Side-chain changes in a minibinder against ribosomal protein uS17

The target was small ribosomal subunit protein uS17.

Target sequence: MVRNIGVSVISPRKTCEDELCPFHGTLSVRGKLLTGIVSSAKAPKMVVVSREYPRPTPKFKRFQRSRSKVHAYLPPCVDVKEGDEVRIAECRPLSKTVSFVVIEVNNKDGDRS

Starting binder: SDEVERIMDRLDEIADRLAEGGDVGELKRALEDVEKAAEEVGNEELLAQVKFIKEIIEAAENS

In silico complex, binder last:
């Protein structure tokens, strides 16, 4: 049974029994939503999501941080690949660096005939 | 406190290595040391974060 997580997203097709899944477990998400591209999916249950910062006018900054990497929890019911666009939602800190969870994937696999 | 923050930093390094595909056996050993330190301090938030990383390492071992 899929929980209403308080955010307008398409629920995953797969089901899971993971206790931390926001859809099938008990993890609560908060209102902050971000989008980004999966840059690494090497560990189980965790992904690295890259985000672009808004582009500042170069004349006001001598340098800019060109990277933004967010570690996010990946529920087992959500499949991703490197290069997929994802939405992540803020949750309670699961660790110092993992305080987001993947809630939606916009993948471009050839799942059509 | 400074000790809790140091332990959290060590835990964060383990999480980073896991995300990058580091050696699970080495990271498990490092986590055991962090877990002992967290238990001695007794910080509830730190222990919960250790448990989260421990579950990821266990999943990596079983895959």
């Amino acid at each position: 049974m899929v929980r209403n997580i308080g955010v307008s997203v398409i629920s995953p097709r797969k089901t899971c029994e993971d206790e931390l899944c926001p859809f099938h477990g008990t993890l609560s998400v908060r209102g902050k939503l971000l989008t980004g591209i999966v840059s690494s999916a090497k560990a189980p249950k965790m992904v690295v999501v890259s985000r672009e910062y808004p582009r500042p006018t170069p004349k006001f900054k001598r340098f800019q941080r060109s990277r933004s990497k967010v570690h996010a929890y990946l529920p087992p019911c959500v499949d991703v690949k490197e290069g997929d666009e994802v939405r992540i939602a803020e949750c309670r800190p699961l660790s110092k660096t993992v305080s987001f969870v993947v809630i939606e994937v916009n993948n471009k696999d050839g799942d059509r005939s | 406190s400074d000790e809790v923050e140091r332990i959290m930093d060590r835990l964060d390094e383990i999480a980073d290595r896991l995300a990058e595909g580091g050696d699970v056996g080495e990271l498990k050993r490092a986590l055991e040391d962090v877990e002992k330190a967290a238990e001695e301090v007794g910080n509830e938030e730190l222990l919960a974060q250790v448990k989260f990383i421990k579950e990821i390492i266990e999943a990596a071992e079983n895959s």

All structures and binding outcomes reported here were predicted by computation, and none was measured.

1. The first mutant changed the binder's third helix, with F to Y at position 52 and I to L at 56. F52 had packed against target L20, Y73, L94, S95 and V98, and I56 against target P44. It underperformed the starting design in silico. No reliable pose emerged, though a hydroxyl may have suited that largely nonpolar patch poorly.

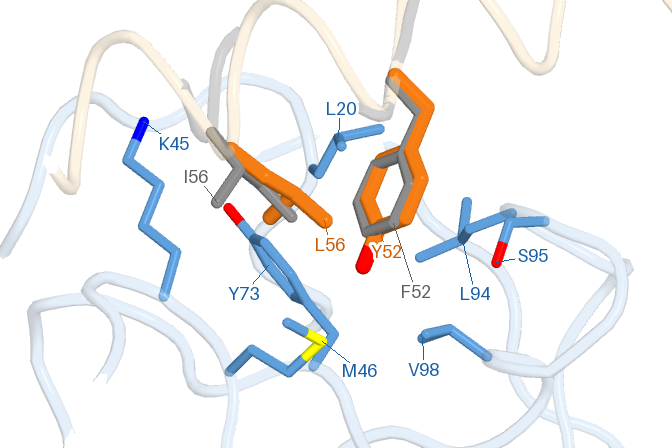
F to Y at 52 and I to L at 56, overlaid on the earlier pose near target L20, M46 and Y73, with old side chains gray, new ones orange and target residues blue. These views use one predicted model apiece and draw its polar contacts as dashes; the text goes by what most predictions agree on, which may be fewer bonds.

2. Next came A to M at position 19, E to Y at 20, F to Y at 52 and A to R at 59. On the target, A19 had made a backbone hydrogen bond with S40, E20 had grazed K42, F52 had covered the nonpolar patch and A59 had met P44. The set was expected to hurt. Its placement was uncertain, but long side chains replacing two interface alanines could have caused crowding.

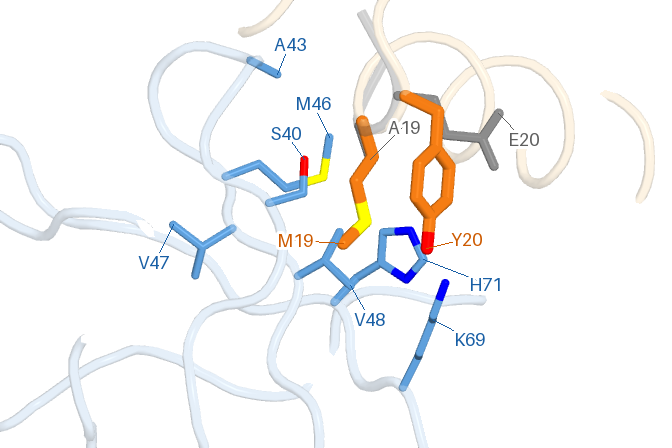
A to M at 19 and E to Y at 20, overlaid on the earlier pose near target S40, V48 and H71.

3. This mutant carried L to D at position 18 and E to D at 20. L18 had lightly touched target A43 and M46, and E20 target K42. It underperformed in silico and lacked a dependable pose. Aspartate supports helices poorly, and at 18 it may have put charge against nonpolar neighbors.

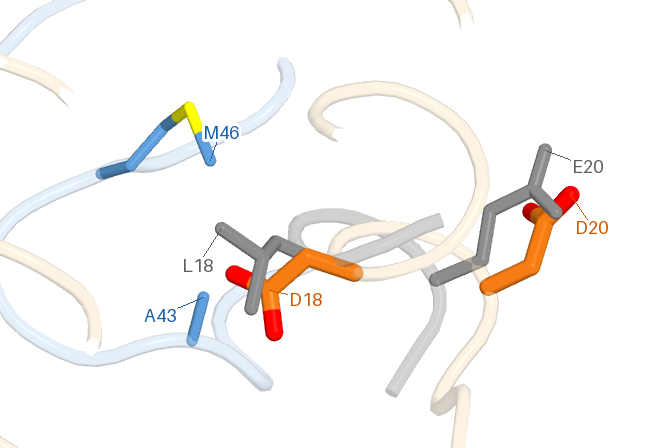
L to D at 18 and E to D at 20, overlaid on the earlier pose near target A43 and M46.

4. L to V at position 18 was paired with Q to Y at 49. L18 had brushed target A43 and M46, while Q49 had rested on target S95 and hydrogen-bonded to the K96 backbone. The pair was expected to hurt, so the starting design remained the running best. The mutant could not be placed confidently, but tyrosine may have been too bulky beside that target loop.

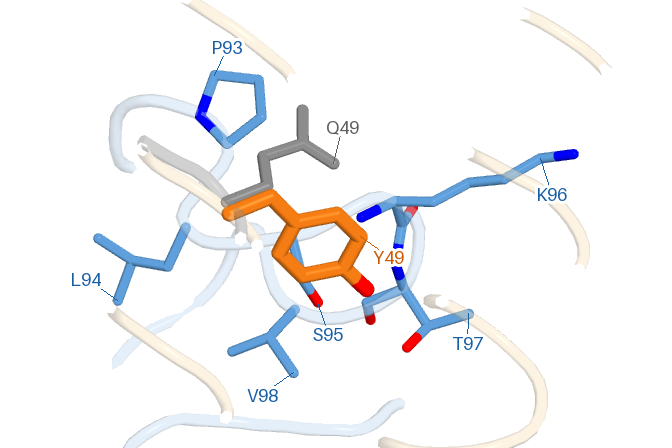
Q to Y at 49, overlaid on the earlier pose near target L94, S95 and K96.

5. The first helix received M to E at position 8 and A to L at 15. M8 had just reached target K96, and A15 target M46 and T97. This mutant outperformed the start in silico and became the running best. E8 stayed near target K96, and L15 extended its light contacts to target S95 and V98. Charge complementarity, fuller nonpolar coverage or both may have contributed.

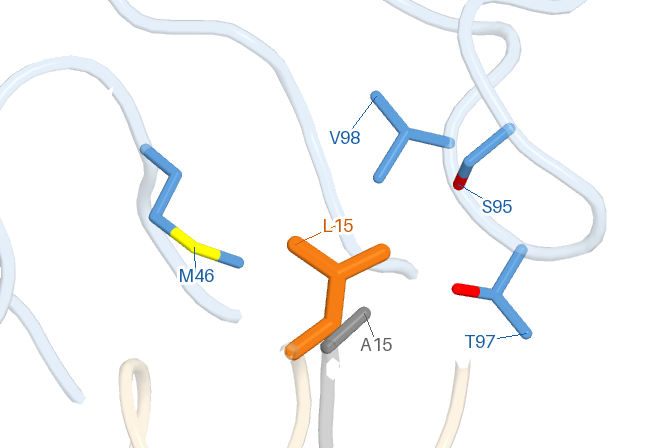
A to L at 15, with target M46, S95, T97 and V98.

6. D to G at position 12 accompanied L to T at 18. D12 had lain against target K96 and T97, and L18 had skimmed target A43. Both were dropped, as the pair was expected to hurt. There was no trustworthy pose, though glycine would remove a contacting side chain and probably loosen the helix.

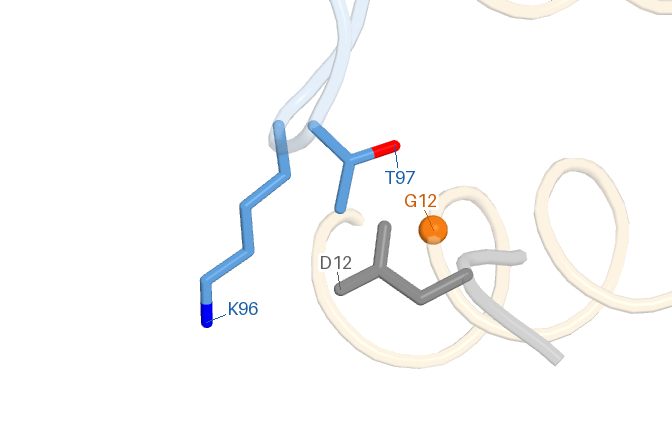
D to G at 12, with target K96 and T97.

7. The changes were E to R at position 8, beside target K96, and L to F at 15, which had lightly touched target M46, S95, T97 and V98. The mutant underperformed by a wide margin in silico. With its pose unresolved, repulsion from target K96 and an oversized ring were only plausible explanations.

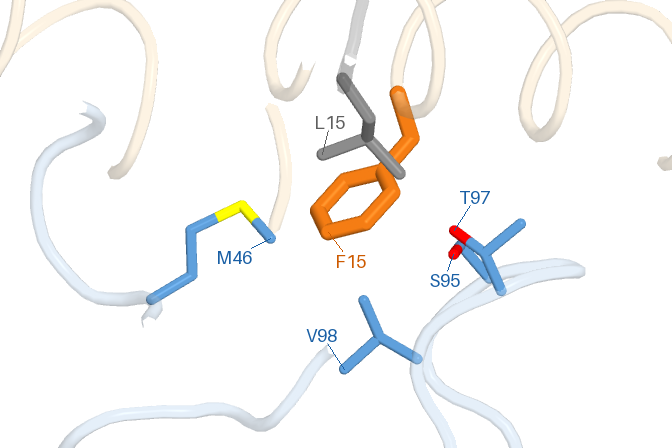
L to F at 15, with target M46, S95, T97 and V98.

8. E to S at position 55 was combined with S to Q at 63. E55 had sat near the target's acidic D18 and E19, and S63 had no lasting contact. Expected to help, both entered the running best. S55 grazed target K45 and Q63 packed on target P44, suggesting relief of repulsion, added contact or both.

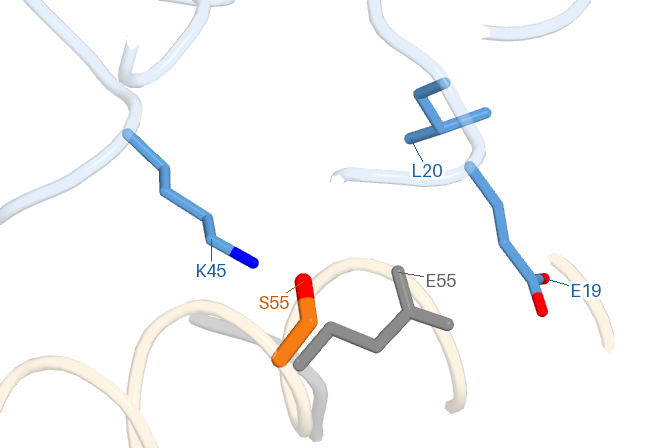
E to S at 55, with target E19, L20 and K45.

9. Three residues without stable target contacts changed: K to R at positions 28 and 36, and A to R at 48. The mutant outperformed the running best in silico and replaced it. R28 and R36 remained off the interface, and R48 approached the like-charged target R92, so the contacts did not explain the gain.

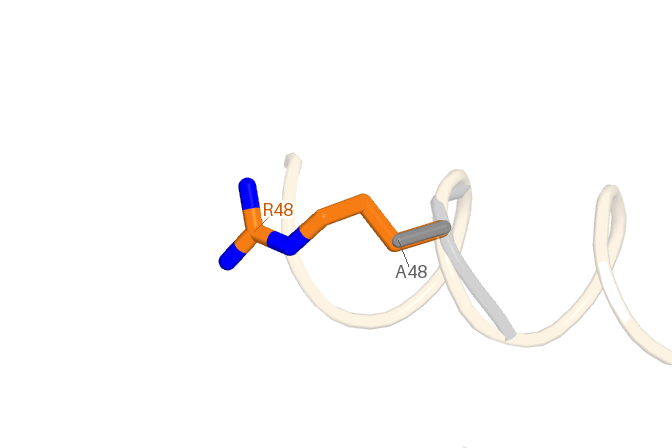
A to R at 48, with no target residue close enough to be drawn.

10. L to F at position 18 came with F to Y at 52. L18 had brushed target A43 and M46, and F52 had packed on target L20, Y73, L94 and V98. These changes were expected to hurt. F18 packed on target A43, while Y52 kept the ring contacts and hydrogen-bonded to the target's K45 backbone. That bond may not have repaid the cost of taking a hydroxyl out of water.

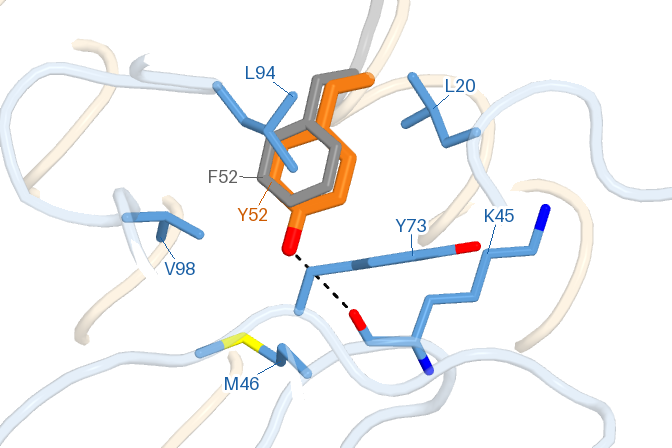
F to Y at 52, with target L20, K45, Y73, L94 and V98.

11. This mutant had G to Y at position 21, Q to M at 49 and F to Y at 52. The old residues had respectively grazed target K42, packed on target S95 and covered the patch around target Y73. In silico, it underperformed the running best. Those contacts persisted and Y52 again bonded to the target's K45 backbone, leaving the loss unexplained at the interface. The binder's loop may have needed glycine's flexibility.

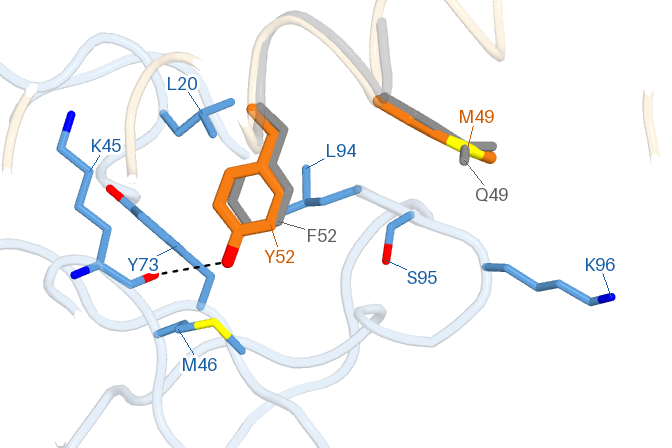
F to Y at 52 and Q to M at 49, with target K45, Y73 and S95.

12. The changes were V to A at position 24, E to R at 44, I to V at 57 and A to L at 60. Only A60 had consistently touched the target, at P44. The set was expected to help and was carried forward. L60 stayed on target P44, and binder L18 now packed on target A43. Leucine may have covered the proline better, although no change was tested alone.

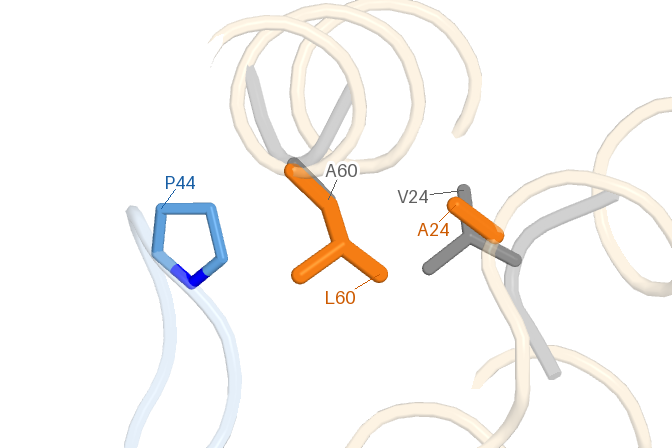
A to L at 60 and V to A at 24, with target P44.

13. L to F at position 15 and I to M at 56 altered two residues that had packed on target M46. The mutant underperformed in silico. F15 added target H71 and V98, M56 added target K45, and other contacts formed elsewhere, but binder D16 lost its hydrogen bond to target H71. The ring may have intruded on that polar pairing.

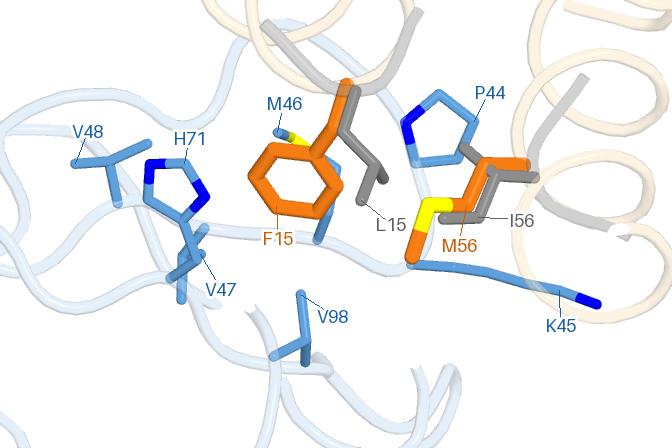
L to F at 15 and I to M at 56, with target K45, M46, H71 and V98.

14. This mutant combined E to K at position 5, L to Y at 18, R to K at 48 and I to V at 56. On the target, E5 had skimmed K96, L18 had packed on A43 and M46, R48 had neighbored R92 and I56 had met M46. Together they were expected to hurt considerably. Y18 gained packing and a backbone hydrogen bond at target P44, but K5, K48 and V56 made no steady contact, and binder K51 lost its salt bridge with target E19. The losses apparently outweighed the contacts gained here and elsewhere.

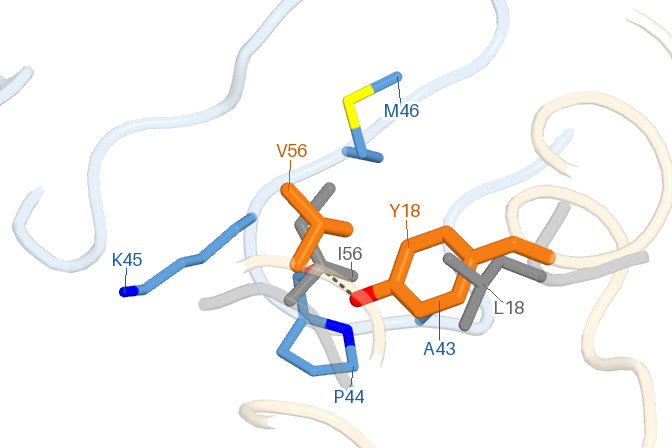
L to Y at 18 and I to V at 56, with target A43, P44, K45 and M46.

15. G to R at position 25, L to I at 31 and E to R at 39, all off the interface, accompanied Q to S at 49, which had rested on target S95. Outperforming in silico, this mutant became the running best. S49 kept that contact and hydrogen-bonded to the target's L94 backbone. Binder L15, S55 and Q63 also engaged target V98, K45 and P44, respectively. Serine may have allowed closer seating, or replacing glycine may have steadied the second helix.

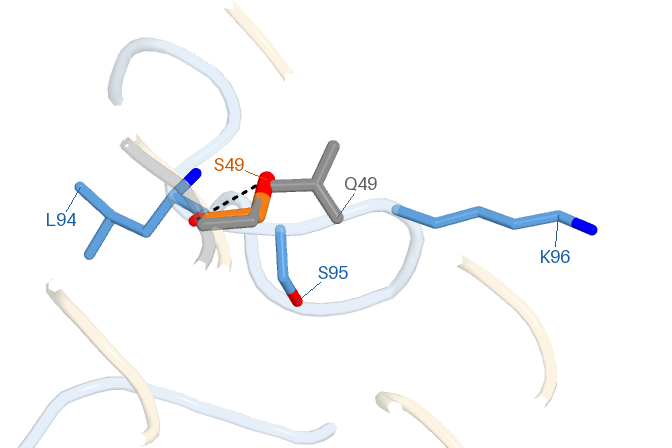
Q to S at 49, with target L94, S95 and K96.

16. The changes were E to R at position 8, D to A at 12, L to I at 18 and S to T at 49. On the target, E8 had packed on K96, D12 had hydrogen-bonded to T97, L18 had met A43 and M46, and S49 had engaged L94 and S95. The combination was expected to hurt. R8 and T49 preserved their contacts, but A12 and I18 touched only lightly. Binder D12, D16 and S55 all lost their hydrogen bonds, which a new salt bridge from binder E5 to target K96 apparently could not offset.

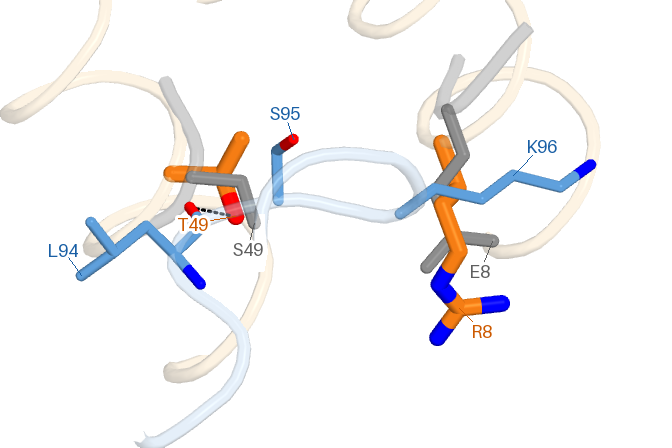
S to T at 49 and E to R at 8, with target L94, S95 and K96.

17. F to Y at position 52, on the patch around target Y73, was paired with A to Y at 59, on target P44. The mutant heavily underperformed in silico. Both tyrosines reached target K45, but binder L15, L18 and Q63 lost packing on target V98, M46 and P44, respectively. The added bulk may have shifted the binder.

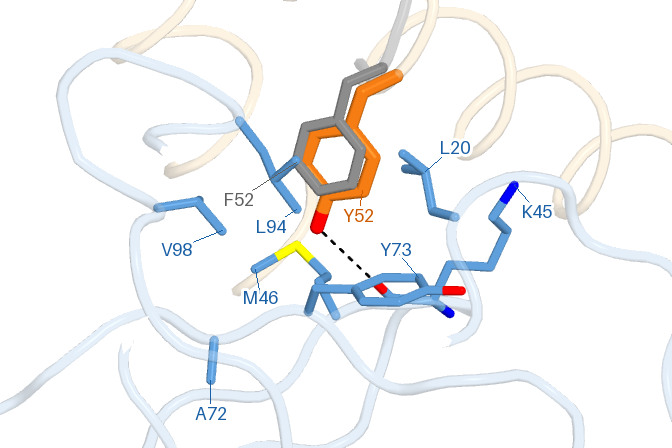
F to Y at 52, with target L20, K45, M46, Y73, L94 and V98.

Mutant 15, which included the changes from mutants 5, 8, 9 and 12, was best overall. It far outperformed the start in silico, with a confidently predicted interface.

Final binder: SDEVERIEDRLDEILDRLAEGGDARELRRAIEDVERAAREVGNRELLRSVKFIKSIVEALENQ

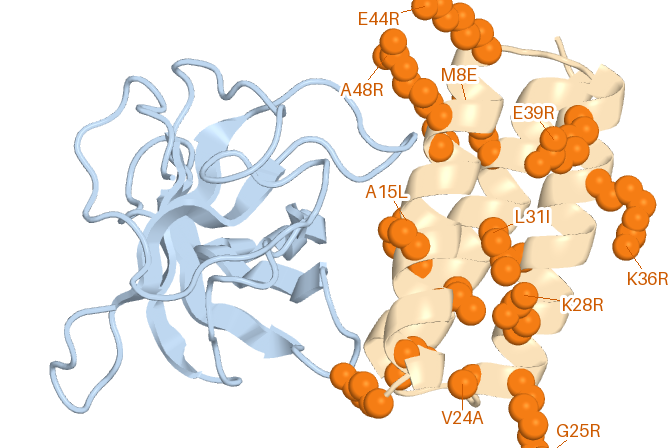
The final complex, with the target pale blue, the binder pale orange and side chains differing from the start as orange spheres.

The predictions favored a nonpolar center built from the binder's first and third helices. F52 covered target L20, Y73, L94 and V98, while L15, L18 and I56 surrounded target M46. A59, L60 and Q63 lay against target P44.

Around this center, they favored acidic binder residues at 8, 9, 12 and 16, facing target K96, T97 and H71, and lysine at 51 opposite target E19. Small residues suited binder positions 19, 49 and 55, where alanine's backbone and two serines hydrogen-bonded to target S40, L94 and K45.

The predictions disfavored tyrosine at binder position 52, phenylalanine at 15, arginine at 8, long or bulky residues at 59, and every replacement tried for D12, L18 and I56. Because changes always came in groups, these were patterns rather than isolated effects. Larger side chains often added contacts without improving predicted binding.